# Fitting an antibody around a glutamate

A glutamate sits just past an acidic turn on the target, an immunoglobulin-like domain-containing protein from Atopococcus tabaci. Beside it, neighboring strands display a methionine, a tryptophan and a phenylalanine. Our binder is an antibody Fv, and its poses, like every gain, loss or tie in binding, come from computation rather than experiment.

Target sequence: MSVPERENEPTVANDNKKKPVIEAGDIQLKAGMKYDLLVGVSATDWKGRDISRNIHILGKENLDMNKEGVYFIEYWVMDDEEVFAKKSIKVIIE

Starting antibody: VH: EVQLVQSGAEVKKPGASVKVSCKASGFTFSDQPIHWVRQRPGQGLEWIGWIMEEFGLNMFDPKFQGKARITVDASISTAYLELSRLRSDDTAVYYCSRSALKYWGQGTLVTVSS VL: AVVMTQTPLSLPVTLGQPASISCKSSQSFLNSNGGGTLNWFQQRPGQSPKRLIYLASNRDSGVPDRFSGSGSGTDFTLKISRVEAEDLGVYYCWQRYNFISTFGQGTKLEIK

Here is the predicted structure of the unmutated complex.
């Protein structure tokens, strides 16, 4: 039985601050799989420009792809005014 | 209106430390870095580093690693630059700046002399 | 580490004439769409720096239209179409890529 999925962070678009938006979803993998954590991850600035190349990942050091568990990582990005956004996702290793 | 107001001039002896403050007003952005930049007499601008308050993350130019420390007290909207083991060639005007260096403080002269 | 090289370091000018300042980076920037780029600054004597241009080519509010920026990749240019006395001072390029910032050495714009 799979664990229920939850997104813990709301989008920041409706607080009237001009912030970038990160699109990323939770990942579920079998132990031992090799996976590029940037696949399917994108970012846009508030003008709709693609800034995905500037995404950085935090929390990779705690992720063991060979061990069953629930792990968390964060993506983050800055725009041209140095406003940044982050998004936490869950990585489930089975 | 965004303003950055820095603490006043400091005179220090070699080997001492100094802590310069930068108080922000008109800020609604908690998710931008605050930069520190110095300018020695008759010389160009030198980027020191920045702090991203939300992550407690900071970055420094390698020549300031271990020399500079940048902190924030969010409750009073104030950033700090601390410099240790001061030498005479640390005499400079020190600026804080924000939003990709759009907003600048007025500068703080730190003079290091025996 | 990225090195930003400005040329010339000193630029003597006649008022009313154009001026051009070059800034070259040691690495190409791929972030034409907002992941930090190249900004230009003016510093008049005795003043804090003032940002003129962001994202290589966009003037900040209140900057006269005689200032223009251009370039991409490694080569960037600031142009002043007609130098006025208030334009004298030092000009800096500044880049931010992957959260690390670097200034160029500065170009002093001064009367011939």
């Amino acid at each position: 039985m799979s664990v229920p999925e939850r997104e813990n962070e709301p989008t920041v678009a409706n607080d009237n601050k001009k912030k970038p938006v990160i699109e990323a979803g939770d990942i579920q993998l079998k132990a031992g799989m090799k996976y590029d954590l940037l696949v399917g991850v994108s970012a846009t600035d508030w003008k709709g420009r693609d800034i995905s190349r500037n995404i950085h990942i935090l929390g990779k050091e705690n992720l063991d792809m060979n061990k069953e568990g629930v792990y968390f990582i964060e993506y983050w990005v800055m725009d041209d005014e140095e406003v940044f956004a982050k998004k936490s996702i869950k990585v489930i290793i089975e | 209106e965004v303003q950055l107001v820095q603490s006043g001039a400091e005179v220090k002896k070699p080997g001492a430390s100094v802590k310069v403050s930068c108080k922000a007003s008109g800020f609604t952005f908690s998710d931008q870095p605050i930069h520190w930049v110095r300018q020695r007499p008759g010389q160009g601008l030198e980027w020191i580093g920045w702090i991203m308050e939300e992550f407690g993350l900071n970055m420094f130019d390698p020549k300031f690693q271990g020399k500079a420390r940048i902190t924030v007290d969010a409750s009073i909207s104030t950033a700090y630059l601390e410099l240790s083991r001061l030498r005479s060639d640390d005499t400079a005007v020190y600026y804080c700046s924000r939003s990709a260096l759009k907003y600048w403080g007025q500068g703080t002269l730190v003079t290091v002399s025996s | 580490a990225v090195v930003m090289t400005q040329t010339p370091l000193s630029l003597p000018v006649t008022l009313g004439q154009p001026a051009s300042i070059s800034c070259k980076s040691s690495q190409s920037f791929l972030n034409s769409n907002g992941g930090g780029t190249l900004n230009w600054f003016q510093q008049r004597p005795g003043q804090s720096p003032k940002r003129l241009i962001y994202l290589a080519s966009n003037r900040d509010s209140g900057v006269p239209d005689r200032f223009s920026g251009s370039g991409s990749g490694t080569d960037f240019t600031l142009k002043i179409s007609r130098v006025e006395a208030e334009d004298l001072g030092v000009y800096y390029c500044w880049q931010r890529y992957n959260f690390i910032s670097t200034f160029g050495q500065g170009t002093k714009l001064e009367i011939k």

Antibody residues carry HC or LC for heavy or light chain, numbered sequentially along each; unlabeled residues belong to the target. Each trial mutates the incumbent, the best design so far.

## Around the glutamate

Applied to the starting design, HC F29S, LC G34A and LC R96F are predicted to disfavor binding. The variant has no reliable pose. The first two positions had no steady target contact, but LC R96, in CDR-L3, lay against M78 and formed a salt bridge with the glutamate, E82. Phenylalanine cannot pair with that charge, which makes it the likeliest culprit.

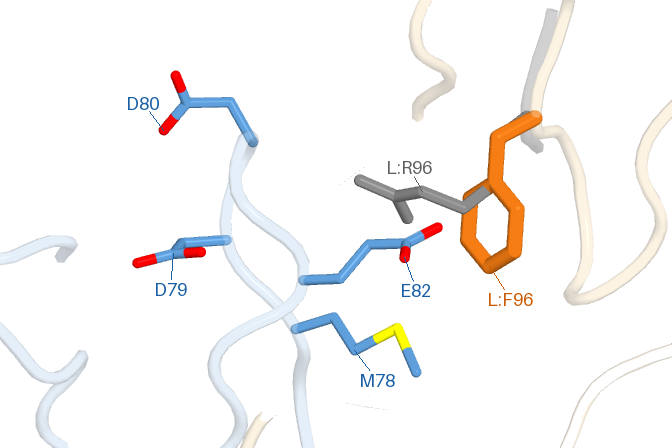
LC R96F near M78, D79, D80 and E82, with the old side chain gray, the new one orange and the target blue. Here and below, any dashes link polar atoms that lie close in one sampled model; some don't hold up in repeat predictions, and the text doesn't count them.

In trial 2, HC D31S, HC P33T and LC L30I are computed to weaken binding. Again, no convincing pose emerges. In CDR-H1, HC D31 had a salt bridge to K19 and a backbone hydrogen bond to F84, while HC P33 rested on E82. LC L30 only grazed R53. The heavy-chain changes look more consequential, though their effects cannot be separated.

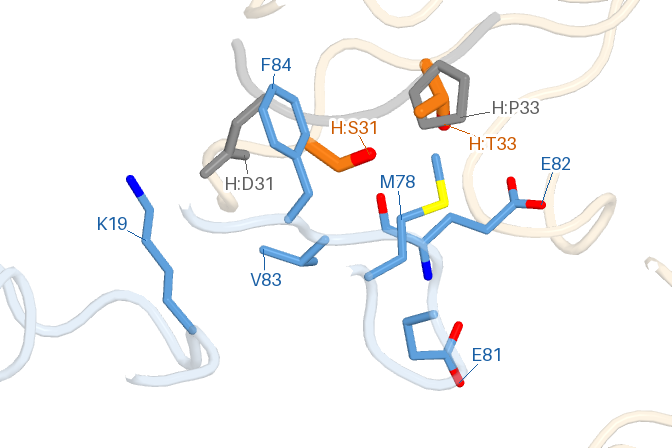
HC D31S and HC P33T beside K19, M78, E82 and F84.

The expected effect on affinity of HC E54L, LC N33Q and LC R96H is detrimental. HC E54 had no lasting contact, and LC N33 merely brushed D50. Histidine is shorter than arginine and mostly uncharged, so it is a poor substitute opposite E82. Both variants lacking LC R96 now have no dependable pose, although each carries other mutations.

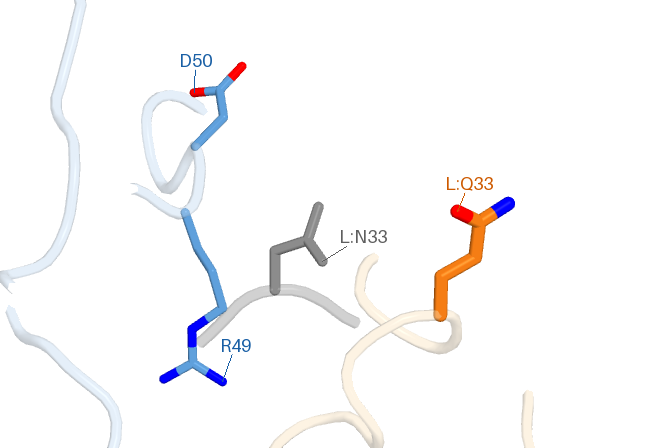
LC N33Q near R49 and D50.

## The aromatic patch and the K19 edge

With HC F55Y alone, the modelled complex stays about as strong as before. Tyrosine covers W76, F84 and K86 from CDR-H2 just as phenylalanine did, and its hydroxyl finds no new partner. The pose shifts, and HC W50 leaves M78.

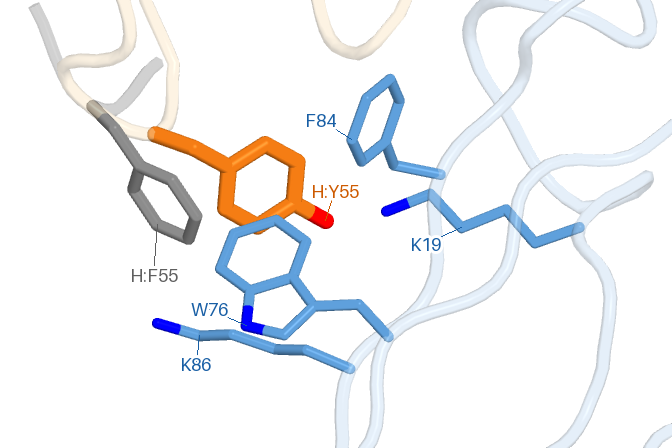
HC F55Y against W76, F84 and K86.

The HC D31P, HC E54M and LC N31S variant is predicted to bind neither more nor less strongly. Proline has no charge for K19 and no backbone NH to donate, and both contacts at HC 31 disappear. The other two positions remain without steady partners. As the pose moves, HC Q32 loses its hydrogen bond to E81 and LC F99 leaves H56. The contacts do not explain why these losses are tolerated.

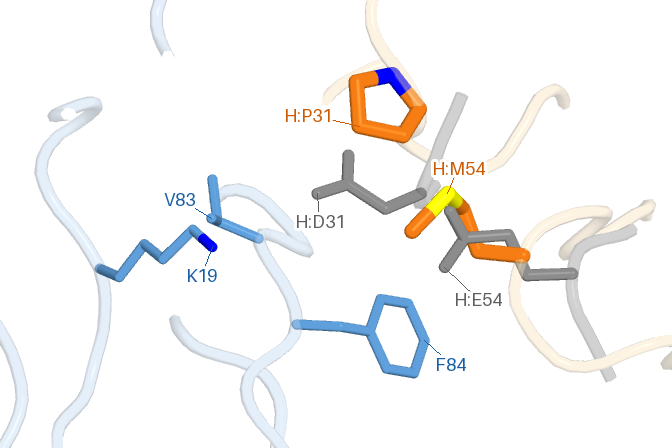
HC D31P and HC E54M, with K19, V83 and F84.

Applied together, HC D31Y, LC S32R and LC N98D are predicted to favor binding, and this variant becomes the incumbent. HC Y31 trades the salt bridge for packing against K19, whose long hydrocarbon stem can suit a ring, and keeps the backbone bond to F84. In the shifted pose, LC R32 reaches L38 where serine had no partner, while LC D98 has less contact with H56 than asparagine did. The credit belongs to the set.

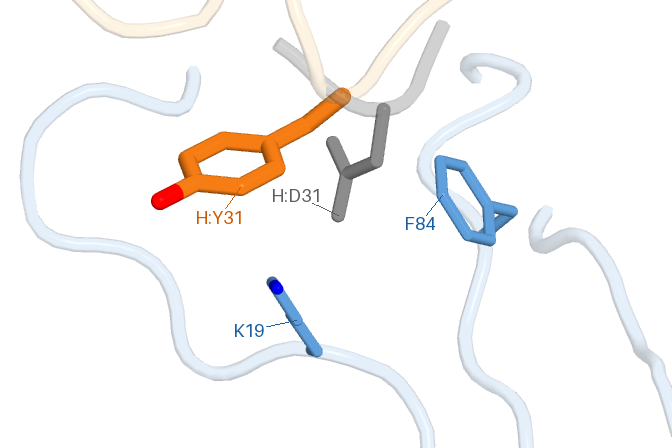
HC D31Y beside K19 and F84.

In trial 7, HC Y31V, HC F55P and LC R32K are computed to leave binding roughly unchanged. Valine keeps the K19 and F84 contacts and adds V83. Proline still meets W76 and F84, suggesting that HC 55 need not be aromatic. LC K32 loses L38, but the pose adjusts so that HC T28 touches D15 and the LC G34 backbone hydrogen-bonds to R53. Gains and losses may cancel.

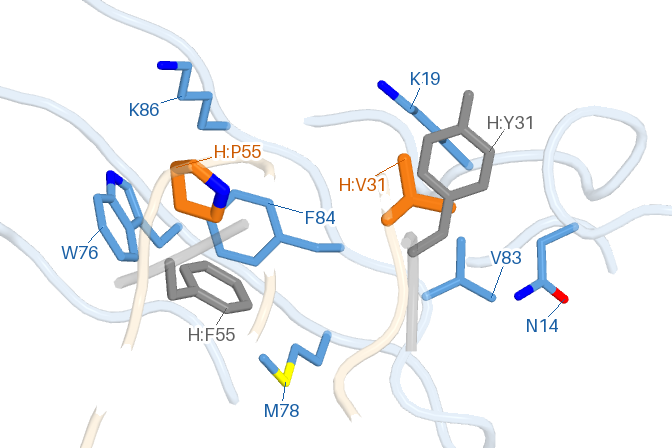
HC Y31V and HC F55P among K19, W76, V83 and F84.

For HC Y31F alone, no real effect on affinity is expected. The pose moves, yet the ring still lies on K19 and the backbone still bonds to F84. The tyrosine hydroxyl appears dispensable.

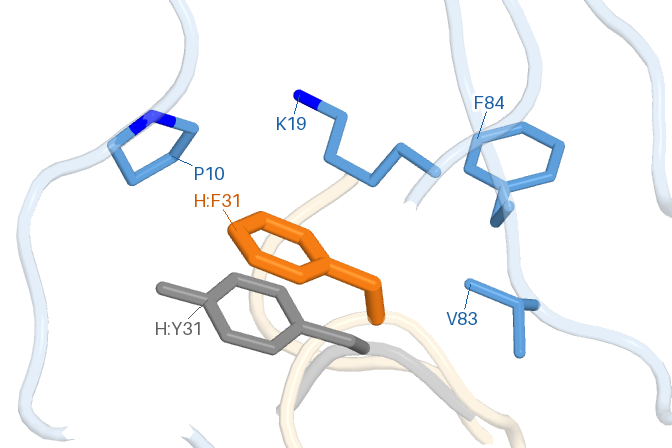
HC Y31F near P10, K19, V83 and F84.

Owing to HC Y31W, HC A100W and LC N58Q, the modelled complex weakens. No trustworthy pose remains. LC N58 had no steady contact, but HC A100, in CDR-H3, sat against E82 and hydrogen-bonded to it through the backbone. Tryptophan could easily crowd such a close approach, although the larger ring opposite K19 may also contribute.

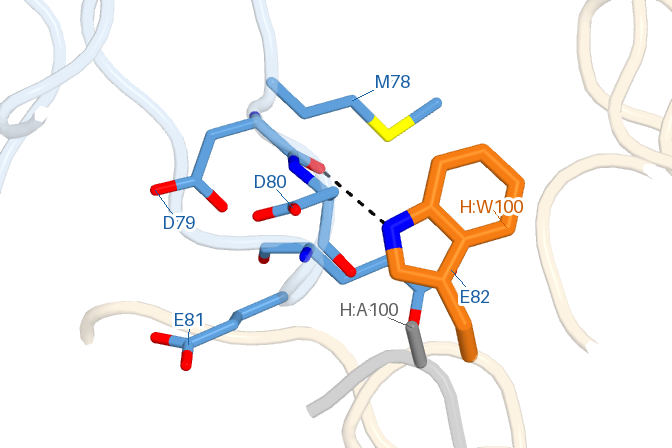
HC A100W beside M78, D80, E81 and E82.

The HC F27Y, HC Y31E and HC L57T variant is predicted to bind about as well as the incumbent. Glutamate restores a salt bridge to K19 while keeping the packing and the F84 backbone bond. It also brings negative charge close to D15, which may offset the attraction. HC 27 stays out of contact, and HC 57 loses a faint touch on W76.

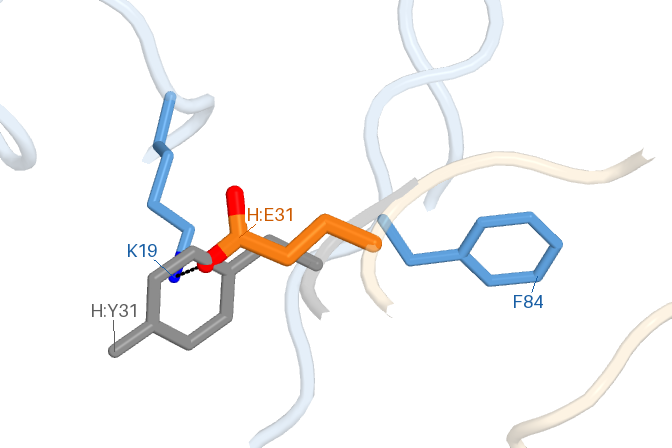
HC Y31E with K19 and F84.

## The acidic turn

Applied to the incumbent, HC S30H, LC L30Y, LC Y54M and LC L55D are binding-neutral in the model. Neither position 30 engages the target, before or after. As the pose shifts, the framework residue LC M54 touches E81 as well as D80, which tyrosine already reached. LC D55 gives up leucine's contact with D80, as might be expected of two acids, but there is no clear net cost.

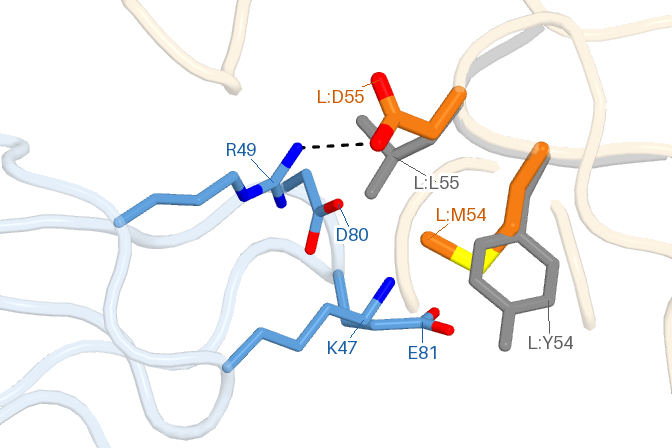
LC Y54M and LC L55D near R49, D80 and E81.

In trial 12, HC S30L, HC P33L and HC E53P are computed to strengthen binding, and all three are kept. Only HC 33 touches the target. Proline simply rested on E82, whereas leucine also reaches M78 and forms a backbone hydrogen bond with E82, plausibly through the NH that proline lacks. That cannot be the whole story, since threonine also has an NH and its variant fared worse.

The pose also changes: HC Q32 and HC H35 settle against E82, and HC E54 pairs with K19, while HC W50 leaves M78 and HC F55 leaves W76.

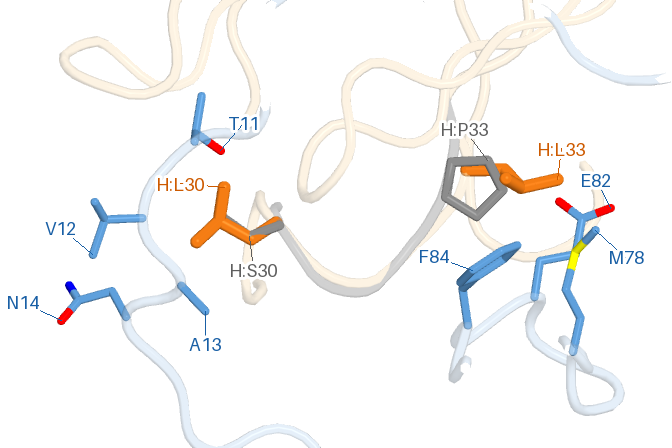
HC P33L and HC S30L, with N14, M78, E82 and F84.

The expected effect on affinity of HC F29S, HC M52V, HC S99V and LC G34A is beneficial, making this the new incumbent. HC S29 picks up D15, and HC V52 holds F84 with a shorter side chain. HC V99 presses on E81, which serine only skimmed, while LC 34 stays at the fringe, now near I51 and N54. In the adjusted pose HC L33 gains F84, though the HC Q32 packing on E82 and the HC E54 salt bridge go.

HC F29S and LC G34A also appeared in trial 1. Their acceptance here, albeit in a different background, adds to the suspicion on LC R96F.

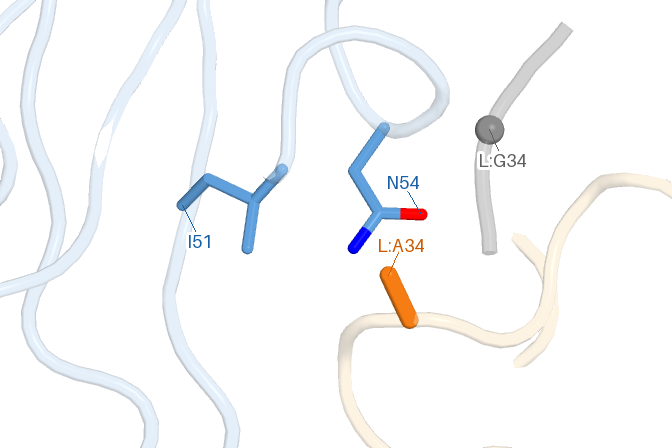
LC G34A near I51 and N54.

## The light-chain flank

Owing to LC F99L, the modelled complex strengthens, and the mutation is carried forward. Leucine keeps H56 and W76 but releases M78. The smaller CDR-L3 side chain may let the antibody seat differently: HC S29 and HC Q32 now reach K17, and LC R32 hydrogen-bonds to N54. The gain belongs to this one mutation, although the new contacts form elsewhere.

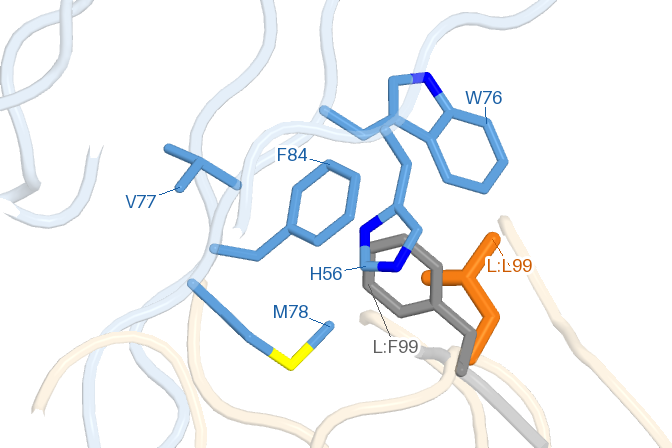
LC F99L beside H56, W76 and M78.

The HC Y31T, LC R32L and LC Y97S variant is predicted to be the weaker binder, so the incumbent stays. Threonine keeps the K19 and F84 contacts and adds a hydrogen bond to D15, while LC 97 loses only a glancing touch on N54. The clearest loss is at LC 32, where arginine packed against N54 and hydrogen-bonded to it, and leucine has no steady partner. The shifted pose also drops the K17 contacts and that of LC A34 with R49, despite regaining the salt bridge between HC E54 and K19.

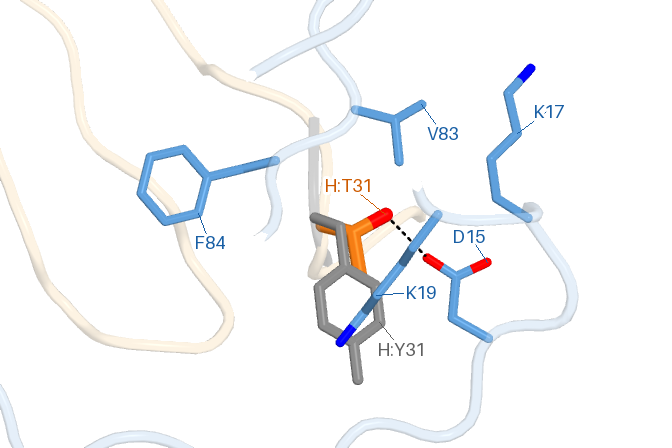
HC Y31T near D15, K17, K19 and F84.

## What the target wants

The best design overall comes from trial 14, with a confidently modelled interface and predicted binding far better than at the start.

Final antibody: VH: EVQLVQSGAEVKKPGASVKVSCKASGFTSLYQLIHWVRQRPGQGLEWIGWIVPEFGLNMFDPKFQGKARITVDASISTAYLELSRLRSDDTAVYYCSRVALKYWGQGTLVTVSS VL: AVVMTQTPLSLPVTLGQPASISCKSSQSFLNRNAGGTLNWFQQRPGQSPKRLIYLASNRDSGVPDRFSGSGSGTDFTLKISRVEAEDLGVYYCWQRYDLISTFGQGTKLEIK

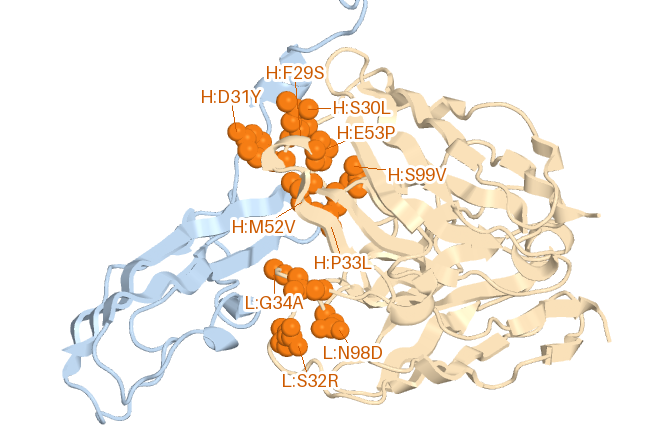
The final complex, target pale blue and antibody pale orange, with side chains that differ from the start as orange spheres.

The predictions favor surrounding E82 with a positive charge from LC R96 and hydrogen bonds from HC H35 and the backbones of HC L33 and HC A100. The patch formed by W76, M78, F84 and H56 suits moderate-sized hydrophobic side chains, namely HC L33, HC V52 and LC L99, with HC F55 and HC L57 alongside.

The edges are more permissive. HC 31 packs on K19 and bonds to the F84 backbone with aromatic, aliphatic or acidic side chains alike. Across the interface, the favored design has arginine at LC 32 to hydrogen-bond with N54.

The predictions argue against replacing LC R96, adding bulk at HC 100 or making LC 32 hydrophobic, though each warning rests on trials with several mutations at once.